Biochemist: The target is a phytase-like domain-containing protein from Rhodovulum.

Target sequence: MPKRAGRRLAGALLLGLAFACPGAADTARLVARLGLPSSAATHGLSGIEISSGGTDLLAITDKGLFVTGRIARRDGRPVTVDLDPPPIEMTGFHEVHLPSRHGDAEGLAVGPDGRVHVAFEGYHRVRVWSDLRKPAHWMPDLPDAADLGSNAGMEALAYGPGGVLYAVPETVTPGTGGFRVLRFVLPAPWAYENGEPVYRYRFTPWTRAFTLPRRGLFRPVGADFGPDGRFYLLERAFIPPLGFRTRVRRFVMGAEGPEDETVLLSTVVGRHGNLEGLAVWRDATGAIRLTMAADDNGAFFQRSEIVEYRVVSAPGDG

Starting minibinder: MIKFSADVEMEVADQHFDDGTVEFKVVFKDEDGDELTVIFEGPRENYDLVDFAFSEFMREVRKRAQ

This is the structural model for those sequences.
Amino acid sequence: MPKRAGRRLAGALLLGLAFACPGAADTARLVARLGLPSSAATHGLSGIEISSGGTDLLAITDKGLFVTGRIARRDGRPVTVDLDPPPIEMTGFHEVHLPSRHGDAEGLAVGPDGRVHVAFEGYHRVRVWSDLRKPAHWMPDLPDAADLGSNAGMEALAYGPGGVLYAVPETVTPGTGGFRVLRFVLPAPWAYENGEPVYRYRFTPWTRAFTLPRRGLFRPVGADFGPDGRFYLLERAFIPPLGFRTRVRRFVMGAEGPEDETVLLSTVVGRHGNLEGLAVWRDATGAIRLTMAADDNGAFFQRSEIVEYRVVSAPGDG
Amino acid sequence: MIKFSADVEMEVADQHFDDGTVEFKVVFKDEDGDELTVIFEGPRENYDLVDFAFSEFMREVRKRAQ
Repeated sequence: MPKRAGRRLAGALLLGLAFACPGAADTARLVARLGLPSSAATHGLSGIEISSGGTDLLAITDKGLFVTGRIARRDGRPVTVDLDPPPIEMTGFHEVHLPSRHGDAEGLAVGPDGRVHVAFEGYHRVRVWSDLRKPAHWMPDLPDAADLGSNAGMEALAYGPGGVLYAVPETVTPGTGGFRVLRFVLPAPWAYENGEPVYRYRFTPWTRAFTLPRRGLFRPVGADFGPDGRFYLLERAFIPPLGFRTRVRRFVMGAEGPEDETVLLSTVVGRHGNLEGLAVWRDATGAIRLTMAADDNGAFFQRSEIVEYRVVSAPGDG
Repeated sequence: MIKFSADVEMEVADQHFDDGTVEFKVVFKDEDGDELTVIFEGPRENYDLVDFAFSEFMREVRKRAQ
């Protein structure tokens, strides 16, 4: 019998490999890619939110525009996006008398009360809208603005449970090997004057909550809290001349820091363009969807697009 | 005299008046009950500049109070 060693060795090796199979971990699977028409409304997309069970879209551009619209779906898959013309100019953005880097909108977070928070690059600030067609309301500035530099900002902005706004700068925090997470407990309007809200802030309202671990060359570029109460971080690595890699990590945001880190998505270079906006929502089947927006980078060979994934539960995990 | 610390409260309002004026107002209140009111205003077409000026003032107050 020439095969006796194969029976014993093959069995042991196969059992060892079976035991080395990764523990059950959720992953994300591609649902659709949907190109957007080239226009002022789709140039420079930097943030996206999805609502109404996947039907309604709100996006922002780095030219200070709000873009609203609807996503038509067939069997849960995006098939068209109908954008509302014209896009809505953010307060005072079209009349900027300061260096243009002060107007770059890069992060978007929307609360259940409909308030829309936008983080800006260059002049690192967050502003809040109760009505997109009215002026923004001022918010206290981020505590580490001097450390961020003109080309790095708070692109990862997320509205968390309990009315807490989270911001993750894309720069590595010196001495930590990771990315700081800033938090802001959002106040309700204290009073109204001339029909406009008055807000009461603490003198130092933004605080450092904890540090997210850095994994490789990726940097934060978007964030959202899902309907499952978990924190989703969109990350990007730029590898010239090959293009971009996209990663999505999920965390439980515990009292002492992030827990249960899960890599839901990690693409090869060039799989997608420059994905910068992330919306996390629940579809009609109960599955978590990751809807992302690509910035065209002003490049004639790139298009703005919507890329959507679905989170798939680990197989046979007990 | 206002004593700036983490316990200071800021009441902030940004308003748009019918005459085309935009106004950013902050009232600082410390734990001893002392107050300081500061107002920045200008024409609506200069909203970004008024926002910038107010924001720079707020940053400078926080820097110098530390």

Structural biologist: All the structures and binding effects we discuss are computed predictions, not measurements.

Biochemist: The first candidate is A6L/E9W. What do those binder residues touch, and what happens?

Structural biologist: Loop residue A6 grazes target R202, F203 and T204, while E9, on the first strand, forms a salt bridge with target R200. Predicted affinity falls sharply, so the start remains the running best. L6 makes a backbone hydrogen bond to target R202, and W9 lies against R200, Y201 and R202. However, binder E11 also loses its bridge to R200, and leaving that arginine without an acidic partner may be costly.

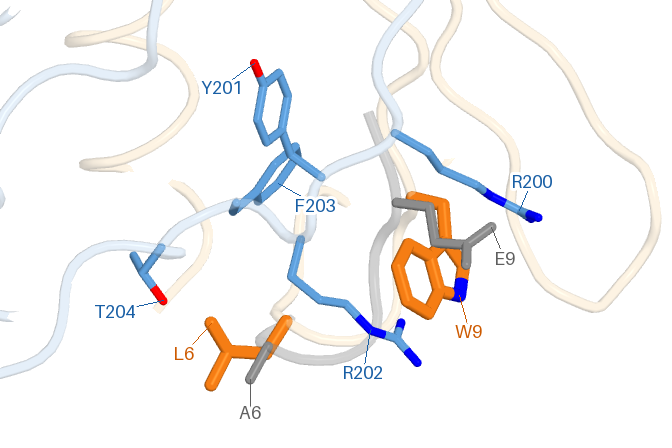
A6L/E9W beside target R200 through T204, with old side chains gray, new ones orange and target residues blue. Dashes in these pictures mark polar contacts in a single prediction; some don't hold up in repeat predictions, and the text doesn't count them.

Biochemist: What about E9F/F52Y?

Structural biologist: E9 again starts paired with target R200, and F52, on the helix, rests against target L98, H102 and Y123. Predicted binding is about the same, and neither mutation is kept. F9 contacts target R200 and R202, while Y52 retains H102 and Y123. Binder E11 holds its salt bridge this time, which may make E9 dispensable.

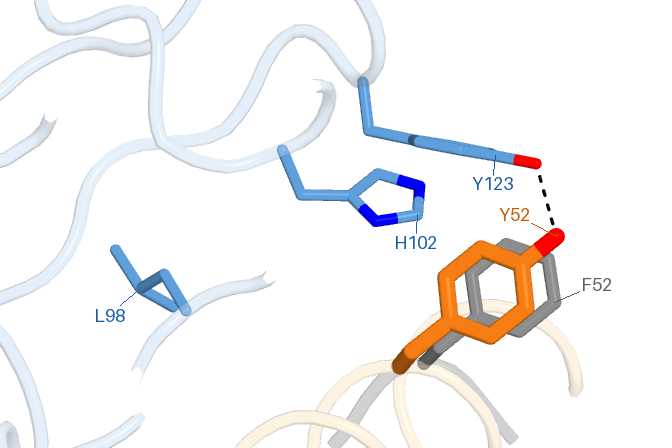
F52Y with target L98, H102 and Y123.

Biochemist: And V12A/F52W?

Structural biologist: Alongside F52, this changes strand residue V12, which sits against target W138 and Y201 and pairs with the backbone of Y199. Predicted binding is much weaker. A12 still touches W138, but loses the Y201 packing and bonds to that residue's backbone instead. W52 contacts target L98 and Y123. A shifted strand could explain the loss, though the bulkier tryptophan may contribute.

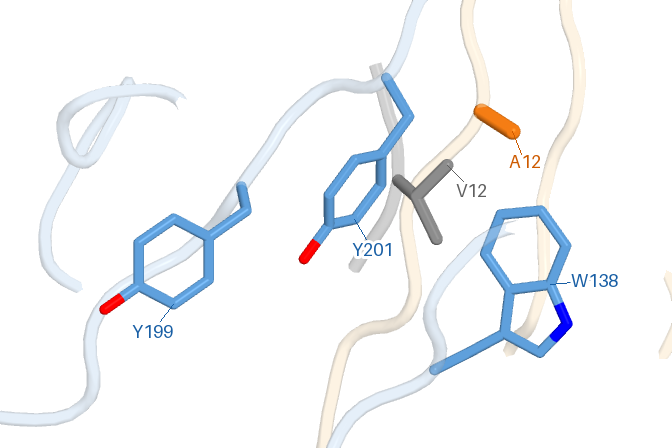
V12A with target W138, Y199 and Y201.

Biochemist: How does V8T/R62A fare?

Structural biologist: Loop residue V8 and helix residue R62 both touch target F203 and hydrogen-bond to its backbone. The pair is predicted to improve binding and becomes the running best. T8 and A62 still touch F203 without those bonds, while binder M10 gains contact with target R202, and binder E11 with target W190. Perhaps the strand settles more comfortably, but neither mutation can be credited alone.

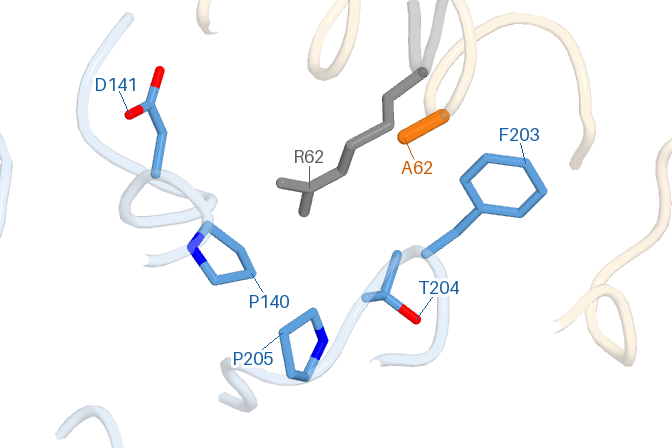
R62A with target D141, F203 and T204.

Biochemist: On that background, what does R44A/F52R do?

Structural biologist: Loop residue R44 only brushes target T91 and E95, and F52 now lies against target L98, R101 and Y123. Predicted affinity decreases. A44 has no stable contact, and R52 keeps only Y123. Replacing an aromatic ring with a positive charge near target R101 may be unfavorable, although the effect of R44A cannot be separated.

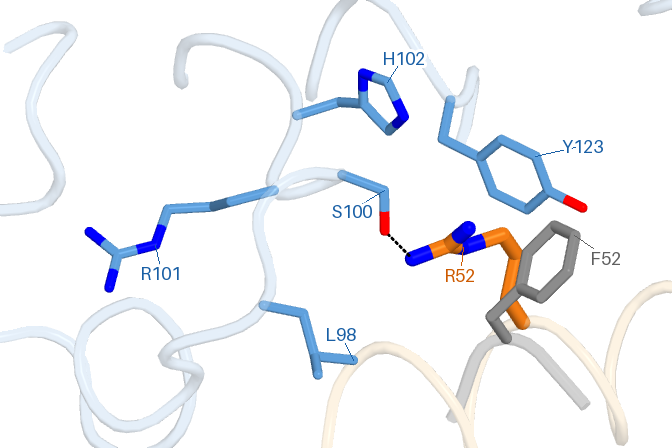
F52R with target L98, R101 and Y123.

Biochemist: What happens with M10E/V61A?

Structural biologist: M10 pairs with the backbone of target Y201 and nestles against Y201, R202 and F203. Helix residue V61 also touches F203. These mutations are predicted to impair binding. E10 keeps all but the R202 contact and A61 still reaches F203, so the contacts explain little. A carboxylate beside aromatic rings, or thinner packing from alanine, might be responsible.

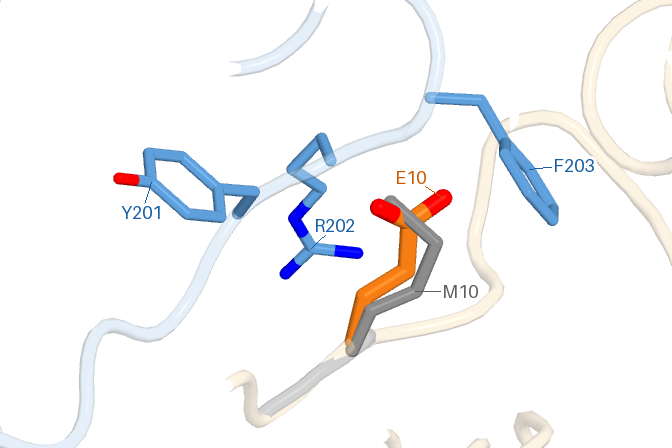
M10E with target Y201, R202 and F203.

Biochemist: And M10S/Q66T?

Structural biologist: M10 starts with those same contacts, and terminal Q66 skims target T204. Predicted affinity is essentially unchanged, so the running best stands. S10 loses the packing but keeps the backbone bond to target Y201, and T66 stays peripheral. Backbone pairing may matter more here than methionine's bulk.

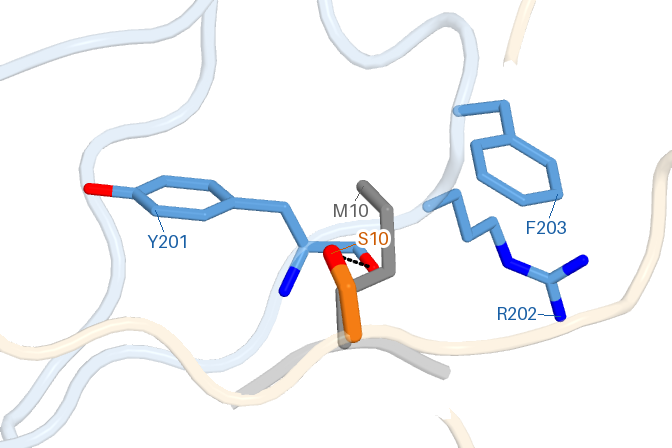
M10S with target Y201, R202 and F203.

Biochemist: What comes of E11F/D14N?

Structural biologist: Both sit on the first strand. E11 bridges to target R200 and hydrogen-bonds to W190, while D14 bonds to target H137 and the W138 backbone. Predicted affinity rises, and both mutations join V8T/R62A in the running best. F11 lies against W190 and R200. N14 keeps the W138 bond and touches H137 without bonding to it. A phenyl ring plausibly suits the flat faces of tryptophan and arginine, but removing the charge at position 14 could also help.

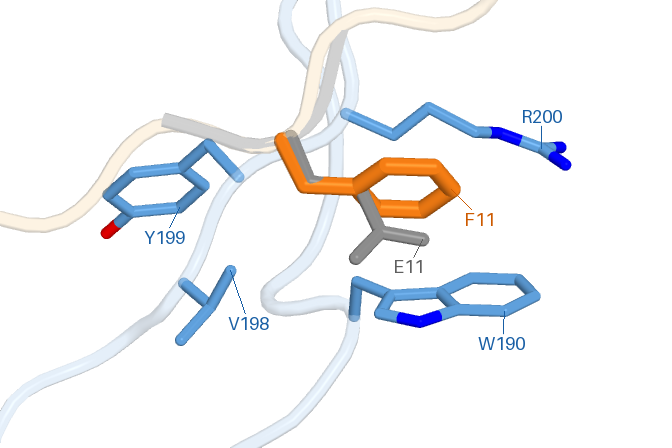
E11F with target W190, V198, Y199 and R200.

Biochemist: How about L49V/R59T?

Structural biologist: On the helix, L49 touches target L98 and R59 forms a salt bridge with target D141. Predicted binding holds roughly level, and the pair is not carried forward. V49 reaches target H97 as well as L98, while T59 hardly meets D141. Either that bridge contributes little or new contacts offset its loss.

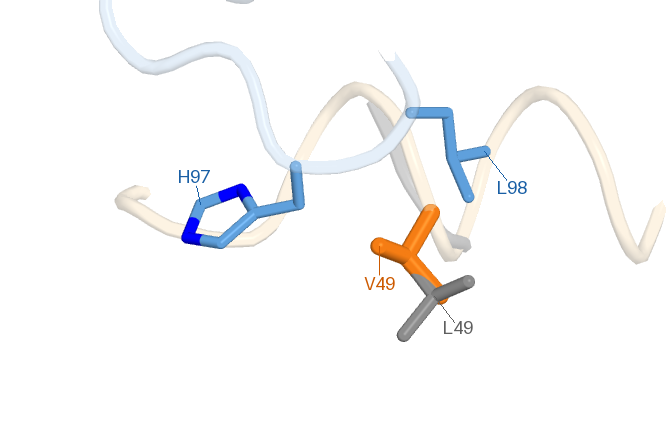
L49V with target H97 and L98.

Biochemist: What does M10R/N46V give?

Structural biologist: M10 lies along target Y201 to F203, and loop residue N46 hydrogen-bonds to target H97. Predicted affinity falls steeply. The binder cannot be placed reliably, so its new contacts are unknown. Arginine might be repelled by target R200 and R202, and losing the bond from N46 could also matter.

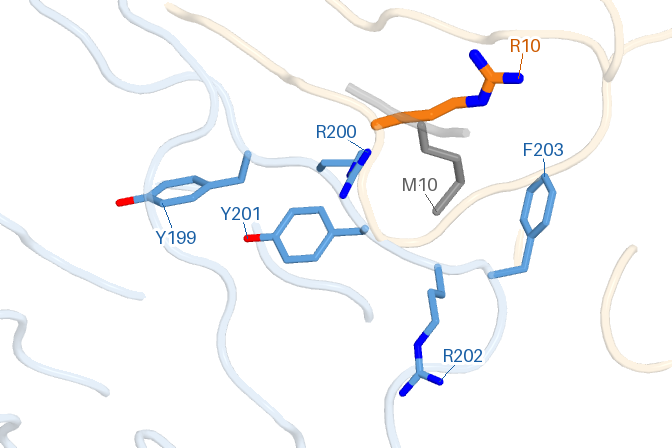
M10R laid onto the running best's pose, beside target Y199 through F203.

Biochemist: And M10N/H16L?

Structural biologist: M10 starts as before, and H16, farther along the strand, touches target P135. There is little change in predicted affinity, so neither is kept. N10 preserves the backbone bond and packing with target Y201 and still touches F203, while L16 meets P135. Like serine, asparagine may be tolerated because it is uncharged.

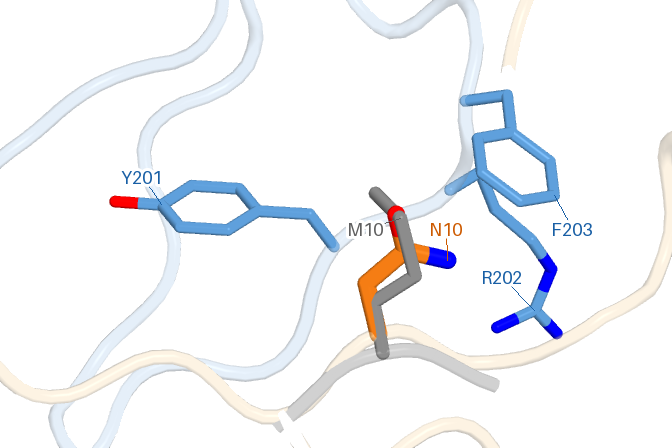
M10N with target Y201, R202 and F203.

Biochemist: What about M58L/Q66N?

Structural biologist: Helix residue M58 leans on target W138, and Q66 grazes target T204. Predicted binding stays much the same, as does the running best's sequence, since neither mutation is adopted. L58 and N66 reproduce those contacts, suggesting that another hydrophobic side chain of similar size can cover the tryptophan.

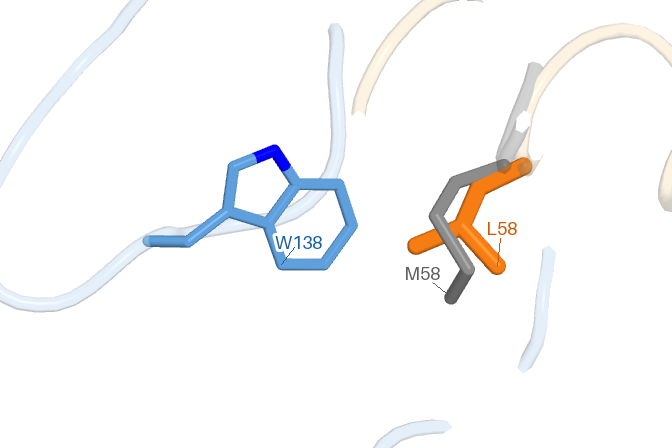
M58L with target W138.

Biochemist: How does E9S/E45S turn out?

Structural biologist: E9 bridges to target R200, while loop residue E45 scarcely reaches target E95 and H97. This candidate is predicted to impair binding severely, and there is no trustworthy pose to read contacts from. With binder position 11 now phenylalanine, E9S removes the remaining acidic partner of R200. That explanation would fit both earlier candidates at position 9, though E45S may share the blame.

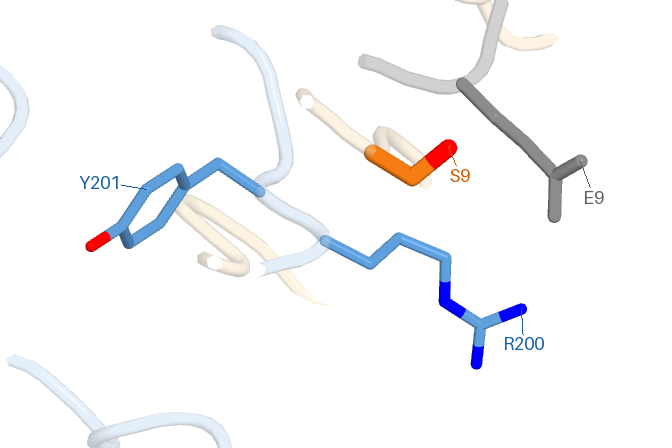
E9S laid onto the running best's pose, beside target R200 and Y201.

Biochemist: And D51N/S55N?

Structural biologist: On the helix, D51 forms a salt bridge with target R127. S55 touches target Y123 and hydrogen-bonds to R127 and W138. Predicted binding is weaker. N51 loses the bridge and merely brushes target G92 and E95, while N55 keeps only the R127 bond. This polar network probably suits an acid paired with a small hydroxyl side chain better than two amides.

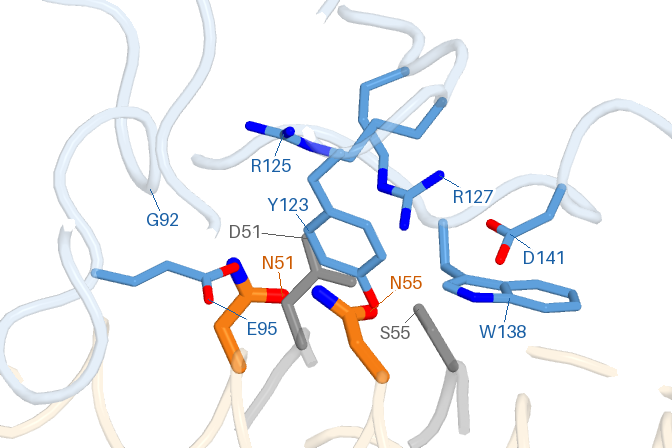
D51N/S55N with target G92, E95, Y123, R127 and W138.

Biochemist: Which design is best overall?

Structural biologist: The one carrying V8T/E11F/D14N/R62A. Its predicted binding is far stronger than the start's, and its interface is modelled with confidence.

Final sequence: MIKFSADTEMFVANQHFDDGTVEFKVVFKDEDGDELTVIFEGPRENYDLVDFAFSEFMREVAKRAQ

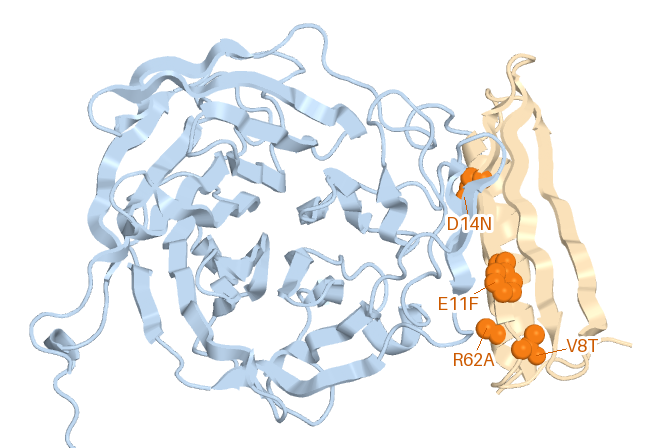
The whole final complex, with the target pale blue, the binder pale orange and side chains that differ from the start as orange spheres.

Biochemist: So what does this target want from a binder?

Structural biologist: The predictions favor a strand whose positions 10 and 12 pair with the backbone of target Y201 and Y199. Along it, they favor an acid at 9 for target R200, an uncharged residue at 10, valine at 12 against target W138, and an aromatic ring at 11 against target W190, together with asparagine at 14.

On the helix, they favor D51 and S55 for target R127, phenylalanine or tyrosine at 52 beside target Y123, and hydrophobic residues at 54 and 58 over target W138. Binder T8, V61 and A62 supply compact packing around target F203.

Because the mutations come in pairs, these preferences are inferences. With that caution, the predictions argue against a charge at 10, arginine at 52, shrinking V12, swapping D51 and S55 for amides, or leaving target R200 without an acidic partner.